# Reading an antibody interface on GlpE

The target is the thiosulfate sulfurtransferase GlpE from Coxiella burnetii: MMYKQISHLEAWELVKKRDIVIADVRDQDSYEEEHIANALHLSMAKLQEYSEKADKEKPVLVYCYHGISSQSVAQHLVEQGFKEVYSLIGGFETWKAHHPTSDANKN

The starting binder is an antibody Fv: VH: EVQLVQSGAEVKKPGSSVKVSCKASGGTFSNGGISWVRQAPGQGLEWMGVIMTILGRKNYAQKFQGRVTITADESTSTAYMELSSLRSEDTAVYYCARAKGFNFYLEYWGQGTLVTVSS VL: NFMLTQPHSVSESPGKTVTISCTRSSGGSVPFVAQWYQQRPGSAPTTVIYEVDKRASGVPDRFSGSIDSSSNSASLTISGLKTEDEADYYCQSIDTITFGYVFGGGTKLTVL

Here is the predicted structure of the unmutated complex.
Amino acid sequence: MMYKQISHLEAWELVKKRDIVIADVRDQDSYEEEHIANALHLSMAKLQEYSEKADKEKPVLVYCYHGISSQSVAQHLVEQGFKEVYSLIGGFETWKAHHPTSDANKN
Amino acid sequence: EVQLVQSGAEVKKPGSSVKVSCKASGGTFSNGGISWVRQAPGQGLEWMGVIMTILGRKNYAQKFQGRVTITADESTSTAYMELSSLRSEDTAVYYCARAKGFNFYLEYWGQGTLVTVSS
Amino acid sequence: NFMLTQPHSVSESPGKTVTISCTRSSGGSVPFVAQWYQQRPGSAPTTVIYEVDKRASGVPDRFSGSIDSSSNSASLTISGLKTEDEADYYCQSIDTITFGYVFGGGTKLTVL
């Protein structure tokens, strides 16, 4: 089982067309300040619980600051039996220049 | 603020083992990775391995595979690095360093532990 | 599986700007993401720059980081040099195959 690295353009199409989990694995403060719209924050503890309880057939898009640490998390999810896992090339820094974001106080 | 306090300096004989401790305070121990990095006298930084604490996931540099064991005790907020089959070339300052969450940068560093291997 | 190469030493006068380079031996299309650490003599390293260009808490804005993908290199730039900036500087990145940490050999910065 292998995760896939996808561009911000491919990720945007995926998010629009599919019911997926968008997982932000950056620091809590960075997530609260600004994140991909509808993303959830996965701390290490939350990732462990998610890995045990989640529907592993549901696609997951993992992202970090620049797309490096998200690869490690994506690999972990694949090893835990997740069937369709993506890592965002360029991370949030690339996404925020092109696509919708929100903050923790989201209206 | 997170602080990392390491065990004291040790003098060891070739062929023995050393176990260095690293106690975290002032922050969450379990939400991150603890790396071990050594520095031989007059030399640069050399990464030895990491433990992602809650996940228990370990990754060792190939150079140390088979000789290094990195562990963590969440209840005491303490990480350990054990290096076996010591040689004189293992004389170095051993640092623990913490990466918060899934980050691959080392945010906080311990004070270092000098391990001297001599006959 | 790559190496990070830094100049052995650099020097510059107070008030001037210095740039310390860090060149990745290979990596091709894999994005280069670098961290930078400062180590004064007799002290543990401290973090200066992470995730290419983000400053660690308490680091003055005269420290900046950048990546040049075409030359496969990272740079730490220190403007308005102060004598307190005299230290060894290490770059670090990640091997995305093994997820192992890779350090550069270090650069001794002298402020004349």

The site is largely helical, with some loop residues. It includes nonpolar side chains such as GlpE's Met44, Leu47 and Ile68, the rings of Tyr65 and His66, and several serines and acidic residues.

All structures and binding effects here come from computation, not measurement. Numbering runs sequentially along each chain, without an antibody numbering scheme. Each design is built from and compared with the best so far, called the reference.

## The heavy-chain loops and light-chain CDR2

The design with tyrosine in place of heavy-chain Phe104 and arginine in place of light-chain Lys54 is predicted to bind more tightly than the start. Tyrosine adds a hydroxyl and hydrogen-bonds to target Ser72. Arginine trades lysine's salt bridge to target Glu93 for one to Glu33, plus a hydrogen bond to Ser30. Either could explain the gain, and both carry forward.

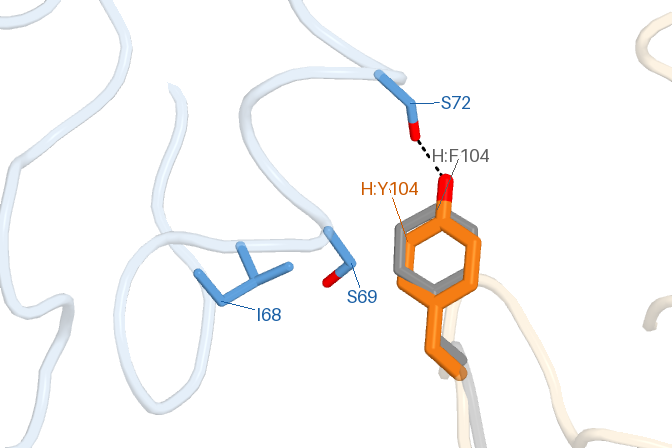
Tyrosine (orange) in place of heavy-chain Phe104 (gray), with target Ile68, Ser69 and Ser72 (blue). Throughout, dashed lines are the polar contacts of just the one model drawn; the text follows the consensus of the predictions, so the two can differ.

With asparagine in place of heavy-chain Arg57 and serine in place of light-chain Val52, the complex shows greatly impaired predicted binding. The shorter, neutral asparagine loses the salt bridge to target Glu79, and serine gives up valine's contact with target His66. The reference stays.

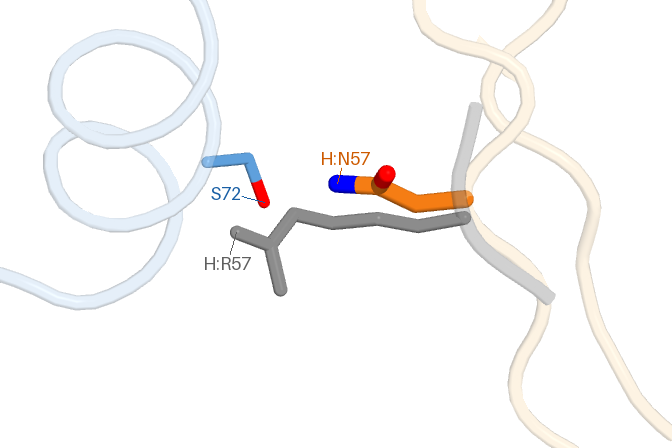
Asparagine in place of heavy-chain Arg57 near target Ser72, with the old binder laid onto the new pose.

In modelled binding, glutamine in place of heavy-chain Tyr104 and tyrosine in place of light-chain Glu51 leave the binder about level with the reference. Glutamine hydrogen-bonds to target Ser69 instead of Ser72, while the new tyrosine lies against target Tyr65 and His66 without glutamate's hydrogen bond. These trades may balance out, and neither is kept.

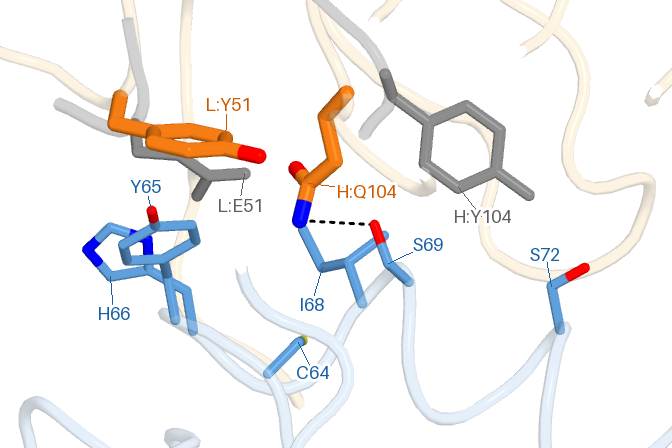
Glutamine in place of heavy-chain Tyr104 and tyrosine in place of light-chain Glu51, with target Tyr65, His66, Ser69 and Ser72.

The interaction made with glutamate in place of Asn31, valine in place of Ile54 and serine in place of Asn103, all heavy-chain, gains predicted strength. Valine reaches target Leu47 as well as Met44, while position 31 still only grazes the surface. Serine drops the hydrogen bond to target Asp27, but heavy-chain Lys100 now forms a salt bridge there, perhaps suiting the acid better. This becomes the reference.

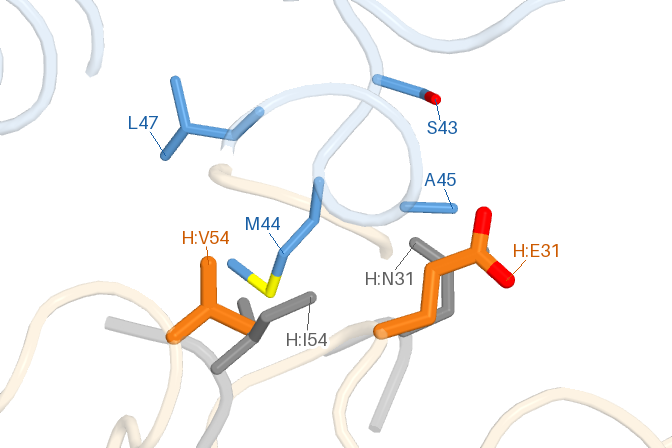
Valine in place of heavy-chain Ile54 and glutamate in place of heavy-chain Asn31, with target Met44, Ala45 and Leu47.

Serine in place of heavy-chain Glu31 and glutamine in place of heavy-chain Tyr104 are expected to make the binder less potent. Glutamine keeps contact with target Ser69 but not Ile68, and salt bridges to target Glu79 and Glu33 disappear elsewhere. An earlier design tolerated this glutamine, so it may not be solely responsible. Both are dropped.

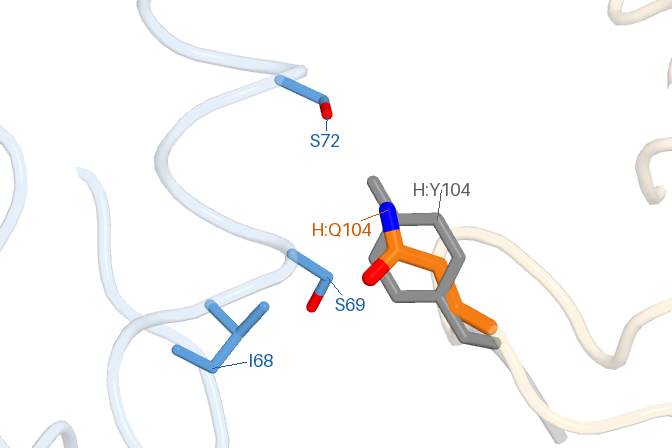
Glutamine in place of heavy-chain Tyr104, with target Ile68, Ser69 and Ser72.

## Around the target's acidic residues

Given tyrosine in place of heavy-chain Lys100, methionine in place of light-chain Val33 and histidine in place of light-chain Arg54, the binder's hold is predicted to loosen. Tyrosine hydrogen-bonds to target Asp27 but cannot pair with its charge. Methionine loses target Ile68, and histidine keeps none of arginine's contacts. The lost salt bridges plausibly contribute, and the reference stands.

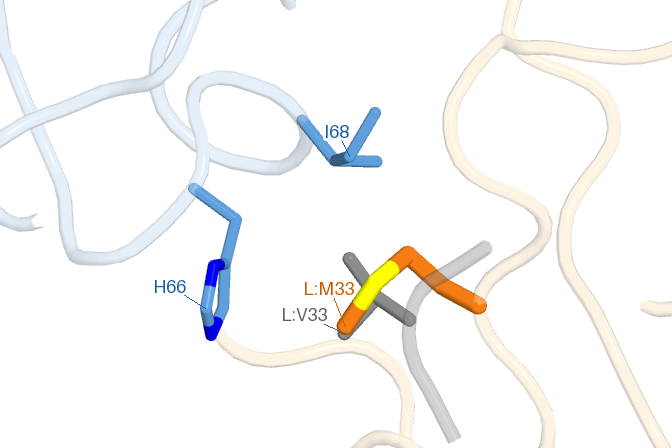
Methionine in place of light-chain Val33, with target His66 and Ile68.

The design with isoleucine in place of heavy-chain Val54 and leucine in place of heavy-chain Arg57 is expected to bind less tightly and is set aside. Isoleucine, though larger, loses contact with target Leu47, and uncharged leucine cannot pair with target Glu79. The salt bridge to target Asp27 also goes.

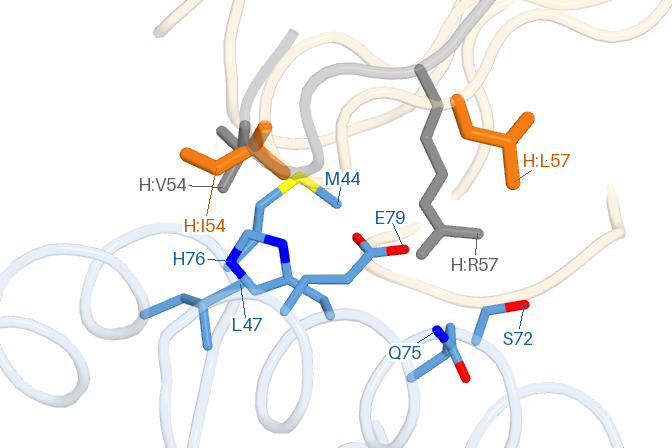
Isoleucine in place of heavy-chain Val54 and leucine in place of heavy-chain Arg57, with target Met44, Leu47, Ser72 and Glu79.

With phenylalanine in place of heavy-chain Leu106 and lysine in place of light-chain Arg54, the complex shows impaired computed binding. Position 106 makes no lasting target contact either way. Lysine still touches target Tyr65 but loses Ser30 and Glu33, suggesting that arginine's longer, forked side chain offers more than charge. Neither is kept.

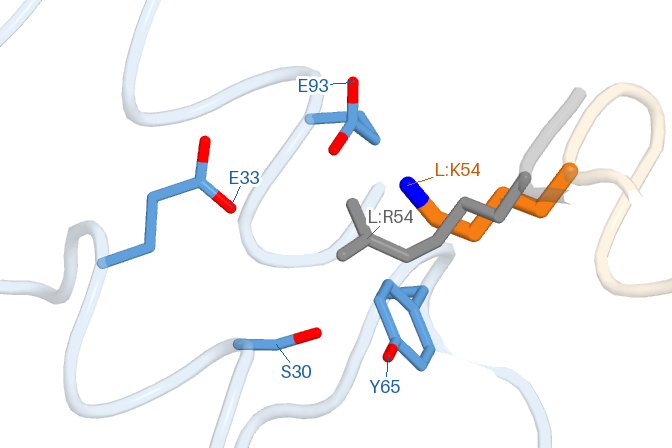
Lysine in place of light-chain Arg54, with target Ser30, Glu33, Tyr65 and Glu93.

In predicted binding, alanine in place of heavy-chain Glu31, serine in place of heavy-chain Arg57 and lysine in place of light-chain Tyr50 make the binder inferior to the reference. Serine loses target Glu79. Target Asp27 loses both its hydrogen bond from the framework tyrosine and its salt bridge to heavy-chain Lys100, and the new lysine does not step in. The reference is unchanged.

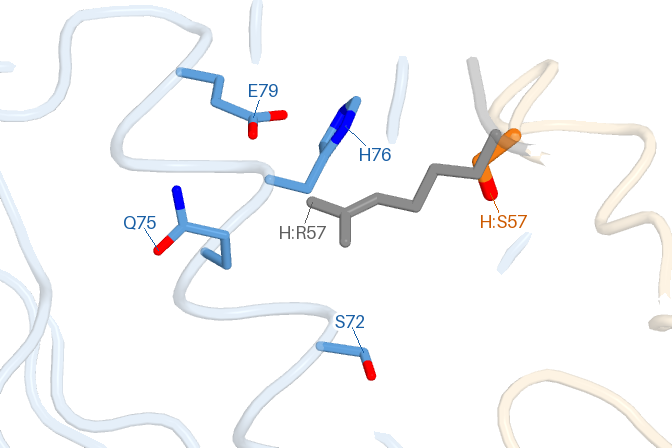
Serine in place of heavy-chain Arg57, with target Ser72, Gln75, His76 and Glu79.

The interaction made with arginine in place of heavy-chain Lys100 and glutamine in place of light-chain Val30 gains modelled strength. Arginine preserves the salt bridge to target Asp27, while glutamine hydrogen-bonds to target Gln71 from a previously unengaged position. Light-chain Pro31 also settles against target Ile68. These additions apparently outweigh a lost salt bridge to target Glu33, and both substitutions carry forward.

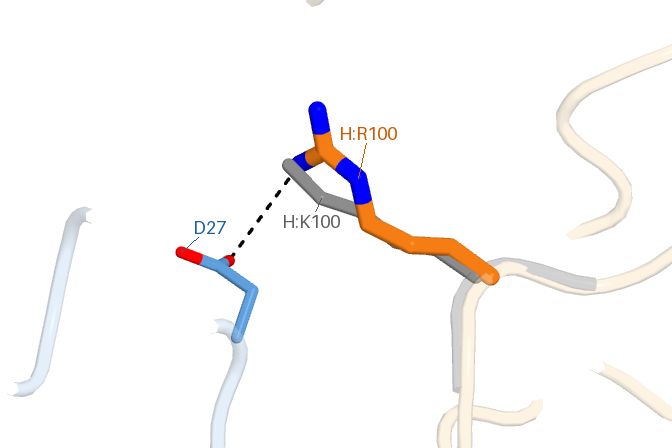
Arginine in place of heavy-chain Lys100, with target Asp27.

## Along the target helix from Ile68 to Glu79

Alanine in place of heavy-chain Glu107, asparagine in place of light-chain Gly28 and phenylalanine in place of light-chain Ile94 may, by prediction, make the binder slightly more potent. Positions 107 and 28 have no stable target contact, and phenylalanine only brushes target Ile68, where isoleucine sat closely. The bridge to target Glu33 returns, but the contacts otherwise leave the small gain unexplained. This is the new reference.

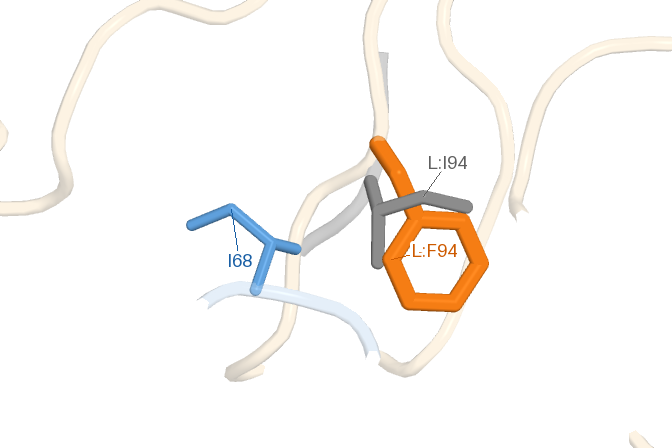
Phenylalanine in place of light-chain Ile94, with target Ile68.

Given phenylalanine in place of both heavy-chain Arg57 and Tyr104, and serine in place of light-chain Phe99, the binder's hold is predicted to stay about the same. Both heavy-chain positions stop hydrogen-bonding to target Ser72, which Phe99 had only grazed. New nonpolar contacts elsewhere with target Met44 and Ile68 may compensate. The reference stays.

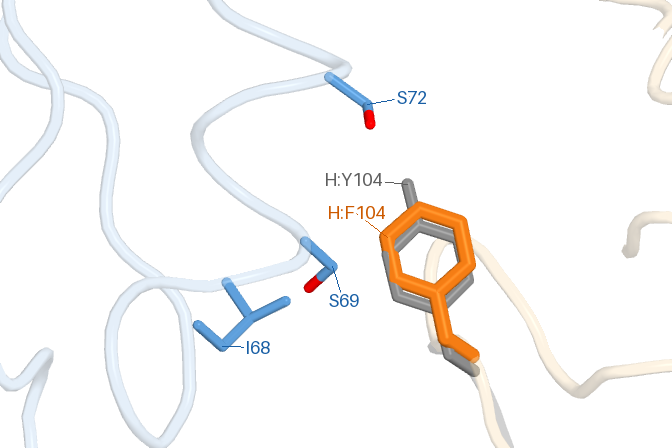
Phenylalanine in place of heavy-chain Tyr104, with target Ile68, Ser69 and Ser72.

The design with methionine in place of heavy-chain Glu31, serine in place of heavy-chain Arg57 and methionine in place of light-chain Glu51 is predicted to bind far less tightly and is discarded. The antibody sits differently, with these residues meeting target Gln5, Ile89, Glu13 and His98. Losing the contacts at target His66 and Ser72 may undermine the original arrangement.

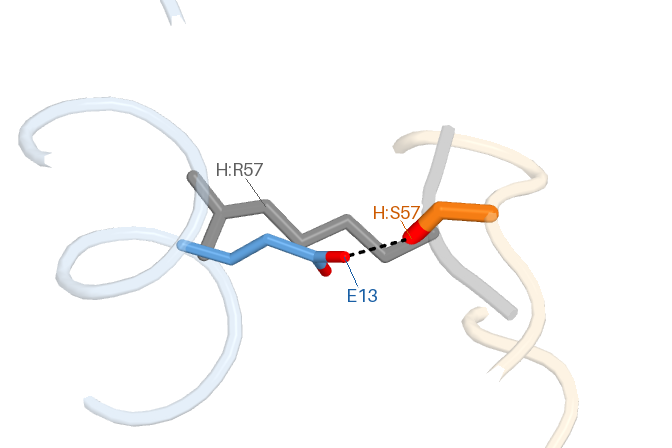
Serine in place of heavy-chain Arg57 near target Glu13, with the old binder laid onto the new pose.

With phenylalanine in place of both heavy-chain Arg57 and Tyr104, and lysine in place of light-chain Arg54, the complex shows impaired predicted binding. The hydrogen bonds to target Ser72 go, and lysine again loses target Ser30 and Glu33. The same phenylalanines were tolerated alongside light-chain Ser99, which points toward the lysine without isolating it. None is kept.

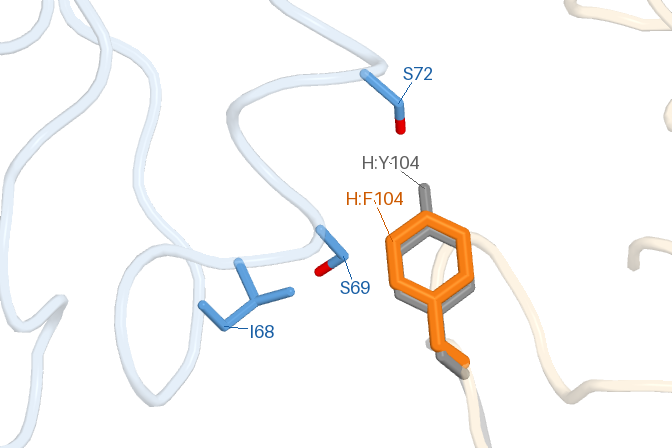
Phenylalanine in place of heavy-chain Tyr104, beside target Ile68, Ser69 and Ser72.

## The whole interface

The best design carries heavy-chain Glu31, Val54, Arg100, Ser103, Tyr104 and Ala107 with light-chain Asn28, Gln30, Arg54 and Phe94. It is predicted to bind far better than the start, with a confidently modelled interface.

Its sequence is: VH: EVQLVQSGAEVKKPGSSVKVSCKASGGTFSEGGISWVRQAPGQGLEWMGVIMTVLGRKNYAQKFQGRVTITADESTSTAYMELSSLRSEDTAVYYCARARGFSYYLAYWGQGTLVTVSS VL: NFMLTQPHSVSESPGKTVTISCTRSSGNSQPFVAQWYQQRPGSAPTTVIYEVDRRASGVPDRFSGSIDSSSNSASLTISGLKTEDEADYYCQSFDTITFGYVFGGGTKLTVL

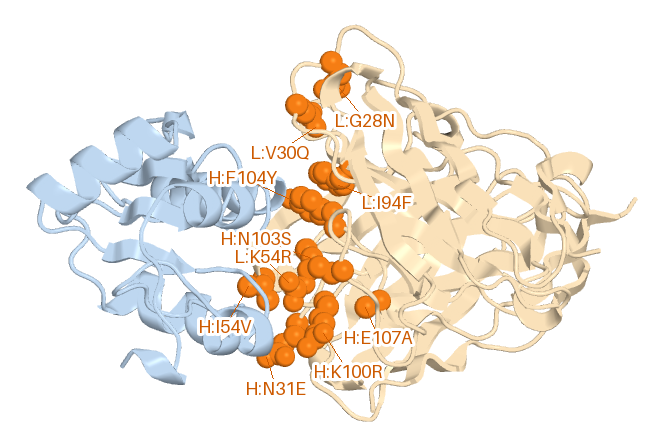
The final complex, with the target pale blue, the binder pale orange and side chains that differ from the start as orange spheres.

The predictions favor nonpolar side chains around target Met44: heavy-chain Val54 and Phe102, the latter never varied but also touching target Val25, Leu47 and Val73. They lean toward an aromatic ring at heavy-chain 104, against target Ile68 and Ser69, and light-chain Glu51 and Val52 beside target His66.

For the acidic residues, they favor long, positive side chains: heavy-chain Arg100 facing target Asp27 and Asp29, and light-chain Arg54 facing target Glu33 and Ser30. Replacing that light-chain arginine, even with lysine, is best avoided, as every design that does so has weaker predicted binding. The same holds for asparagine, serine or leucine in place of heavy-chain Arg57, which ends up against target Ser72 and Gln75. Because the substitutions always come in groups, each of these preferences remains an inference.